Binder designs against the Pseudovibrio phage head-tail joining protein

The target was the phage head-tail joining protein from Pseudovibrio.

Target sequence: MTPETKKHFEKVAKAADARWAEAVELKFLKDGRQDQSRGNTTIQAILRVGNVRNTNLSGGDALKWRGRVNSAKTQLHIAKSLYTGPEIKKGDTIRAITRDGKPWFDVLHASYRDEIRIVLELGEA

Starting minibinder: SEEEEVEELKRELFDYLTEIVTVLEMPDLVTEELIEIAHLFYEFAIKYKDEFGFTEEEREFIELLKRLIERSRRELRRRQ

This is the structural model for those sequences.
């Protein structure tokens, strides 16, 4: 991918994130306890819970892509350009503080492979 | 690798496109803001299509997005 393409994608993704991002708390753990070397923080990120309702379906193209979404796991997507916090690791937790019950999720895997996003695979606490 | 990079960005792109289409298919949730965001993603996909190498199915989905944007604009005007 050219740098121009990546920069443009980041710009359009940022516009969407401003509409869909929500505040989540990151809690950094070491051996099940607060990691004193990493300060907890609250960030804006895209939380996708792995459950999608089918509504107003046409019998075609949208259903193919909805099938893909319906099988998606719970993930947190964080813009690398906006994230200034410490490295996120398996065993850390996040809290969805804007959702009913303010549920906790465990970080099962943290992927830094993508150049513009950190993607966290989440499990329900 | 370059191939992995393209596939990862394409995956991220289609995650956004799928979410946008899902909401556009729910008329009660359509707003001018959503339509603007959808248009930005559509224009992005068209501008860089050669770098992504979209499959026929992926191109069809992008065309579905275009049709939904046009329908949503008409629907919003009708409400006003």
């Amino acid at each position: 991918m050219t740098p121009e393409t990546k920069k443009h994608f980041e710009k359009v993704a940022k516009a969407a994130d401003a509409r869909w991002a929500e505040a989540v708390e990151l809690k950094f753990l070491k051996d099940g306890r607060q990691d004193q070397s990493r300060g907890n923080t609250t960030i804006q990120a895209i939380l996708r819970v792995g459950n999608v309702r089918n509504t107003n379906l046409s019998g075609g193209d949208a259903l193919k892509w909805r099938g893909r979404v319906n099988s998606a796991k719970t993930q947190l997507h964080i813009a690398k350009s906006l994230y200034t916090g410490p490295e996120i690791k398996k065993g850390d937790t996040i809290r969805a503080i804007t959702r009913d019950g303010k549920p906790w999720f465990d970080v099962l895997h943290a992927s830094y492979r993508d150049e513009i996003r950190i993607v966290l695979e989440l499990g329900e606490a | 690798s370059e191939e992995e990079e393209v596939e990862e960005l394409k995956r991220e792109l289609f995650d956004y496109l799928t979410e946008i289409v899902t909401v556009l298919e729910m008329p009660d949730l359509v707003t001018e803001e959503l339509i603007e965001i959808a248009h930005l993603f559509y224009e992005f996909a068209i501008k860089y299509k050669d770098e992504f190498g979209f499959t026929e199915e992926e191109r069809e989905f992008i065309e579905l997005l275009k049709r939904l944007i046009e329908r949503s604009r008409r629907e919003l005007r009708r409400r006003q």

All structures were modeled, and the effects on binding are estimates drawn from them, with no experimental test.

The first design made the replacement E57Q in the binder's third helix, where Glu57 grazed the target's Trp65. It was predicted to be neutral, leaving the starting design as the incumbent. The glutamine rested against the tryptophan, apparently adding little.

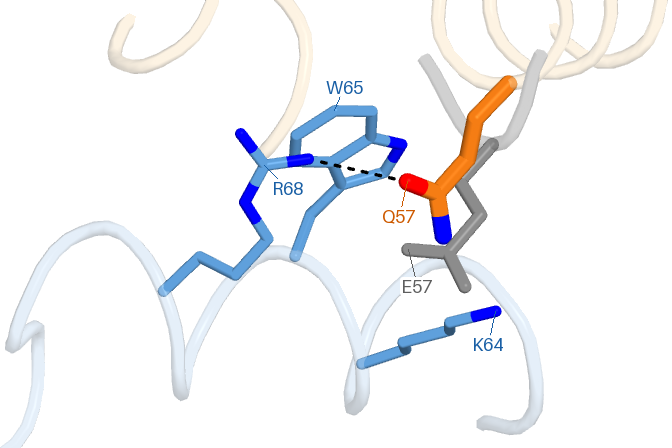
E57Q near target Lys64, Trp65 and Arg68, with the old side chain gray, the new one orange and target residues blue. Only one of the repeated predictions is pictured each time, with dashes for its possible hydrogen bonds; some don't hold up in repeat predictions, and the text doesn't count them.

E12L and L13F changed two first-helix residues that touched target Phe9, with the glutamate also near target Asp114. This design ranked higher and became the incumbent. Both new residues met Phe9, Leu12 also reached target Arg117, and binder Tyr16 traded a hydrogen bond to target Asp17 for one to His77. Less charge repulsion and more nonpolar contact may have helped, though neither replacement was tested alone.

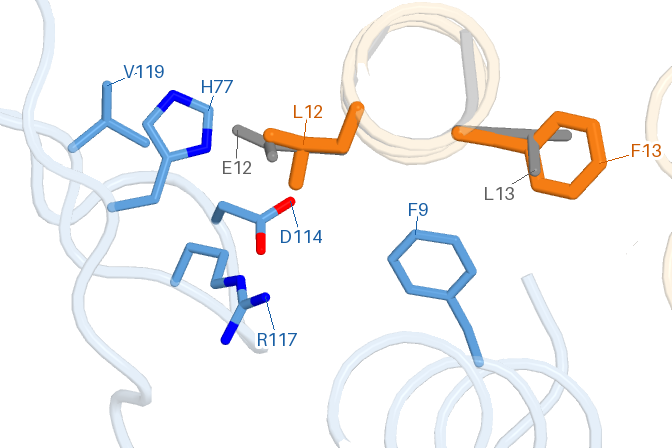
E12L and L13F with target Phe9, His77, Asp114 and Arg117.

Next came L9F, at a first-helix leucine touching target Met1 and Phe9, and L29V, at a loop position without lasting target contact. The ranking was essentially unchanged, and neither was kept. The phenylalanine had the same partners as the leucine, suggesting little use for extra bulk.

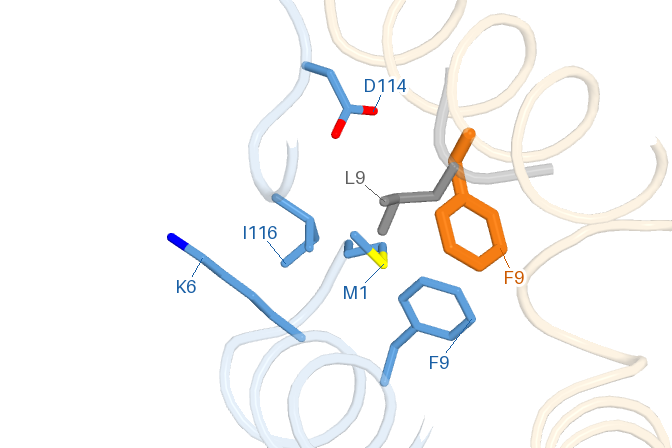
L9F with target Met1, Lys6, Phe9 and Ile116.

E25K reversed the charge of a first-helix glutamate that hydrogen-bonded to the backbone of target Asp61, close to its negative side chain. The replacement was expected to reduce affinity and was dropped. Lys25 formed a salt bridge with that aspartate, but binder Thr18 and Thr22 lost their contacts with target Arg66, which may have outweighed it.

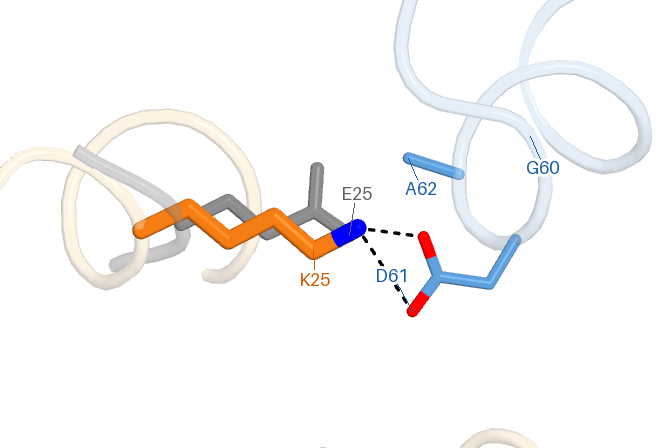
E25K beside target Gly60, Asp61 and Ala62.

Another design combined V6Y, D15N and F61K. In the binder, Val6 had brushed target Met1, Asp15 had formed a salt bridge with target Arg48, and Phe61 had leaned on target Trp65. The combination ranked lower than the incumbent. The binder shifted, and although Tyr6 met the methionine, neither Asn15 nor Lys61 held a steady contact. Losing the charge pair or the aromatic contact could explain the result.

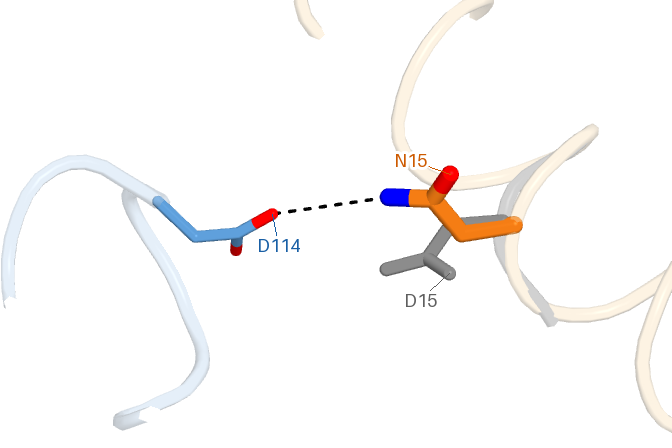
D15N near target Asp114, with the old binder superimposed on the new pose.

E8N removed a first-helix charge that lay against target Asp114. It was expected to enhance affinity and joined the incumbent. Asn8 only skimmed target Arg113 and Asp114, so the benefit probably came from relieving repulsion between acids.

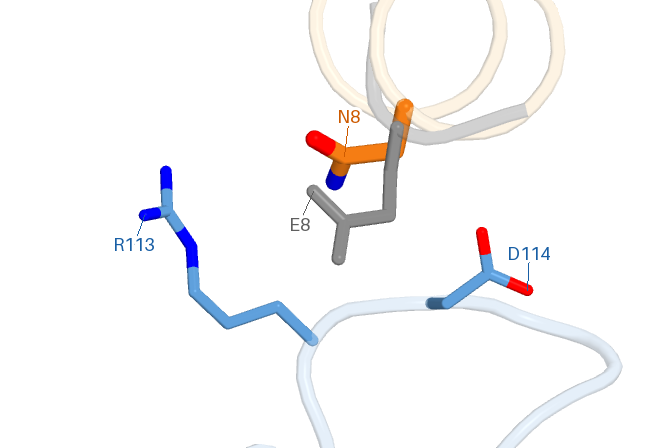
E8N beside target Arg113 and Asp114.

Near the binder's N-terminus, E2Y replaced a glutamate hydrogen-bonded to the backbone of target Met1. The prediction was neutral, and the incumbent stayed. Tyr2 lay against that methionine instead, perhaps an even trade.

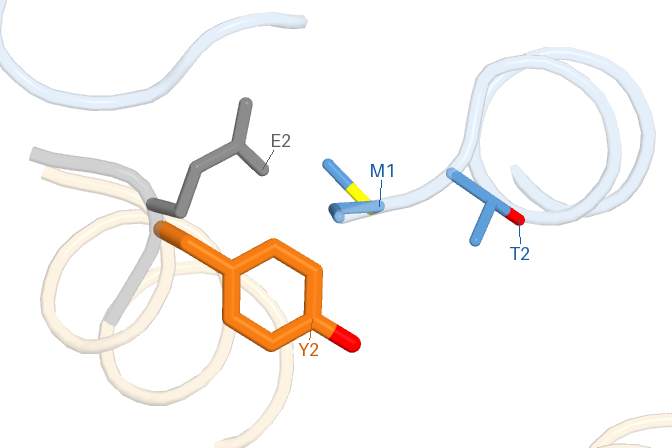
E2Y with target Met1 and Thr2.

E19N and F44Y were tried together. The binder's Glu19 had touched target Trp20, while its second-helix Phe44 nestled among target Thr5, His8, Phe9 and Val12. The pair ranked far lower and was discarded. Asn19 made only a glancing contact with target Arg48, and Tyr44 hydrogen-bonded to the target's Thr5 backbone but lost Val12. A hydroxyl may suit this largely nonpolar site poorly, although E19N could share the blame.

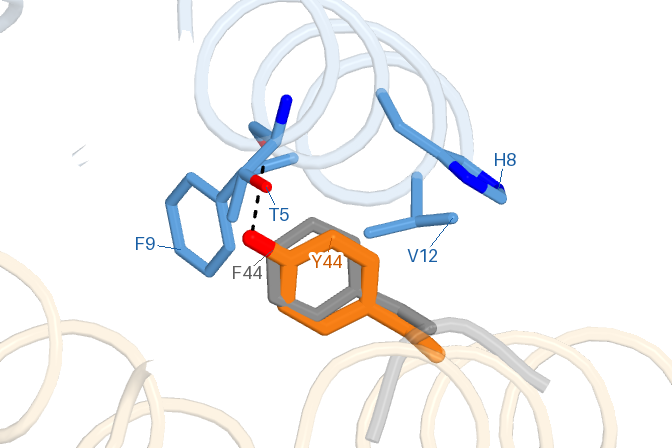
F44Y among target Thr5, His8, Phe9 and Val12.

F44E alone then put an acid in place of the same nestled ring. It was predicted to be strongly deleterious and was not kept. Glu44 gained a hydrogen bond to target His8 and a salt bridge to target Lys11, but gave up Thr5 and Phe9. Polar bonds apparently could not substitute for the ring's broad hydrophobic surface.

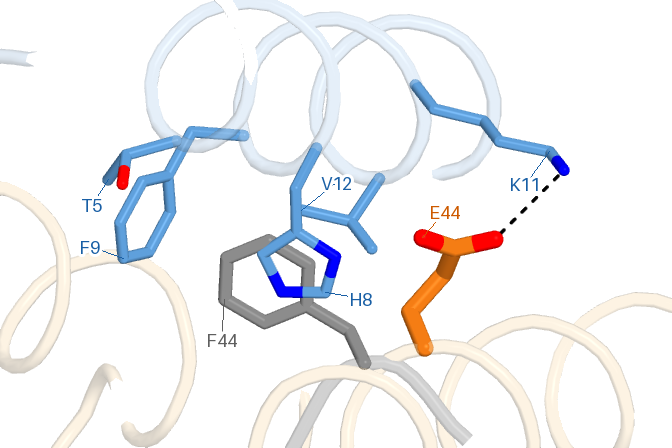
F44E with target Thr5, His8, Phe9, Lys11 and Val12.

L12R introduced a charge where binder Leu12 touched target Phe9, Ile116 and Arg117. This design fell far below the incumbent. Arg12 kept Phe9 and paired with target Glu10, but the binder moved, breaking its Asp15 bridge to target Arg48 and its Tyr16 bond to target His77. A long cation was probably hard to accommodate beside Arg117.

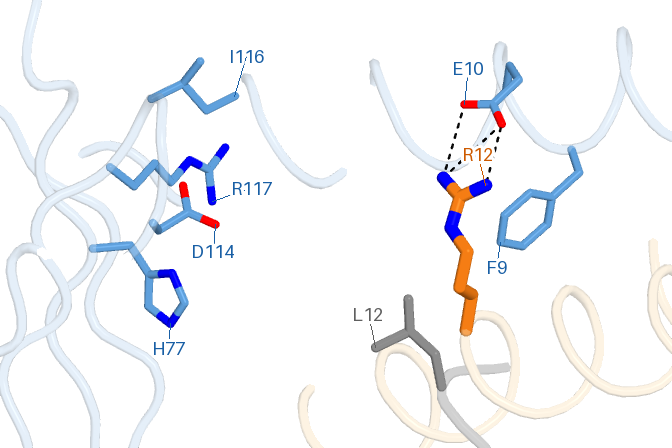
L12R with target Phe9, Glu10, Ile116 and Arg117.

L40E, F44Y and F52I all altered the second helix. Leu40 had lightly touched target Val12 and Ala15, Phe44 had occupied its site beside target Phe9, and Phe52 had met target Thr5. The design ranked far lower and was set aside. Its complex could not be modeled with confidence, so contacts offered no explanation.

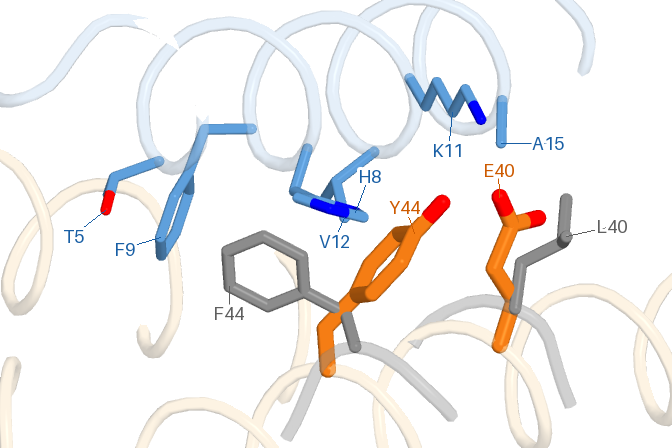
F44Y and L40E with target His8, Phe9, Val12 and Ala15.

The next design carried E2K, Y48L and E57K. Binder Glu2 had bonded to the target's Met1 backbone, Tyr48 had contacted target Thr5 and hydrogen-bonded to target His8, and Glu57 had grazed target Trp65. Predicted to be deleterious, the set was dropped. Lys2 and Leu48 had no stable partners, and Lys57 scarcely reached target Arg68. Since earlier replacements at positions 2 and 57 were tolerated, losing the tyrosine was a plausible but unproven cause.

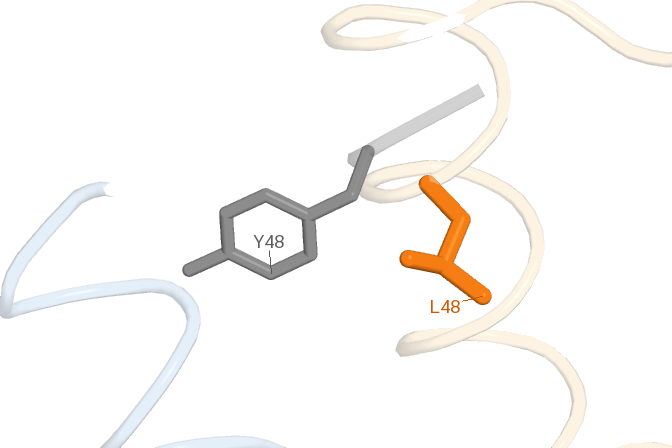
Y48L, with the old binder superimposed on the new pose and no target residue close enough to draw.

Y16I removed a first-helix tyrosine hydrogen-bonded to target His77 and Arg117, while E25D shortened a glutamate then skimming target Leu57 and Ser58. Together they were expected to reduce affinity, so the incumbent stood. Ile16 still touched Arg117 but made neither bond, and Asp25 met target Thr55 and bonded to the target's Asn56 backbone. Those gains may not have repaid the loss of the tyrosine's ring and hydroxyl.

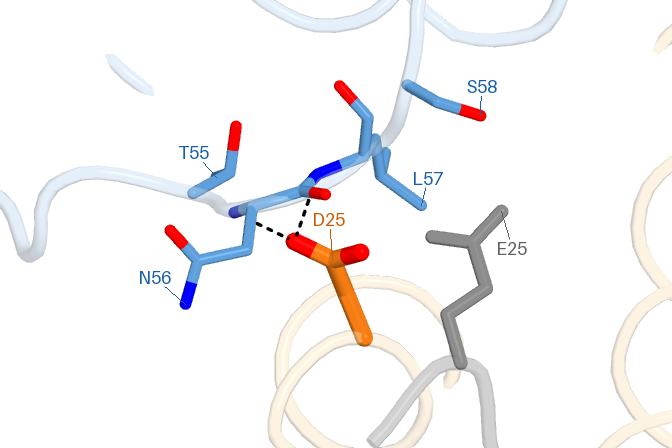
E25D beside target Thr55, Asn56, Leu57 and Ser58.

L12Q and T18A replaced the leucine against target Phe9, Ile116 and Arg117 and a threonine just within reach of target Arg68. The design ranked lower and was not adopted. Gln12 touched target Phe9 and Glu115 and bonded to the Ile116 backbone, and Ala18 settled against Arg68, but binder Tyr16 lost target His77. A polar residue at position 12 may have unsettled the neighboring tyrosine.

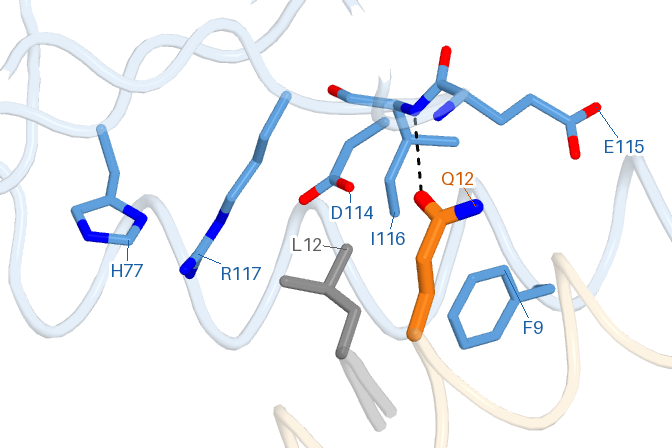
L12Q with target Phe9, His77, Glu115, Ile116 and Arg117.

L9A, E19D and F61V each shortened a side chain. Binder Leu9 had contacted target Met1, Phe9 and Ile116, Glu19 had met target Trp20, and Phe61 had met target Trp65. The combination was predicted to be beneficial and became the incumbent. Ala9 retained Met1 and Phe9, Val61 retained Trp65, and Asp19 kept Trp20 while adding a salt bridge to target Arg48. That bridge offered a likely explanation, though no design isolated it.

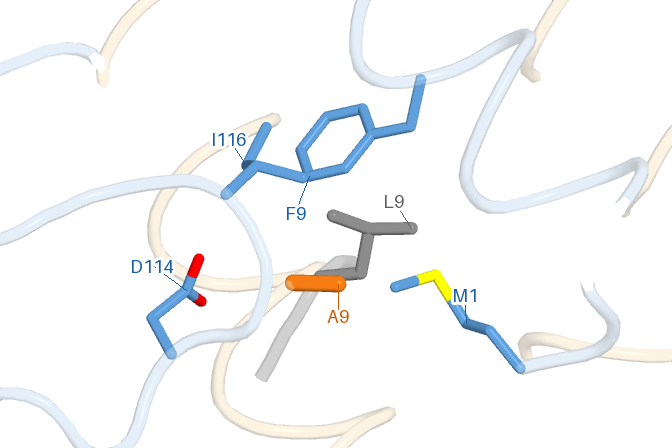
L9A with target Met1, Phe9, Asp114 and Ile116.

L12Q was then paired with F44V. Binder Leu12 now lay against target Phe9, Asp114 and Arg117, and Phe44 still spanned target Thr5, His8, Phe9 and Val12. The pair was expected to reduce affinity greatly and was rejected. Gln12 hydrogen-bonded to Asp114 and touched Arg117, while Val44 reached only Val12. Both positions thus left the target's Phe9, probably weakening the hydrophobic center of the interface.

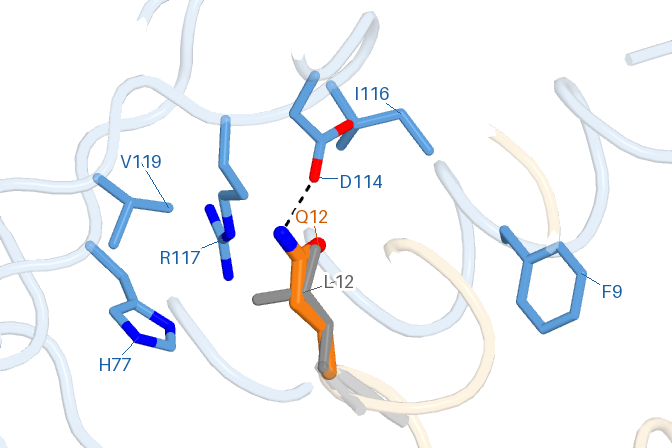
L12Q with target Phe9, His77, Asp114 and Arg117.

The best design overall carried E8N, L9A, E12L, L13F, E19D and F61V. It ranked far higher than the start, with a confidently predicted interface.

Final sequence: SEEEEVENAKRLFFDYLTDIVTVLEMPDLVTEELIEIAHLFYEFAIKYKDEFGFTEEEREVIELLKRLIERSRRELRRRQ

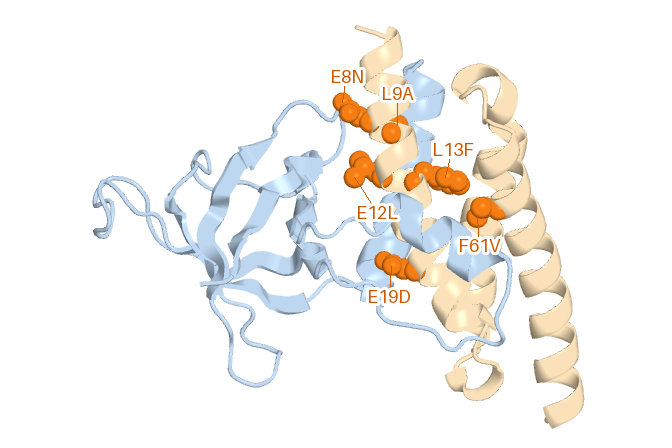
The final complex, with the target pale blue, the binder pale orange and side chains changed from the start shown as orange spheres.

The predictions favored nonpolar cover for the target's Phe9, supplied by binder Leu12, Phe13 and Phe44. They also favored designs that kept binder Tyr16 bonded to target His77 and Arg117, and binder Tyr48 bonded to target His8, with acids at positions 15 and 19 facing target Arg48, although that evidence came from combined replacements. An uncharged residue was preferred at binder position 8, near target Asp114, and small nonpolar residues sufficed at 9 and 61. The choices to avoid were lysine at 25, charged or polar residues at 12, and the departures from phenylalanine tried at 44, all of which appeared in lower-ranked designs, even when they formed a new salt bridge or hydrogen bond.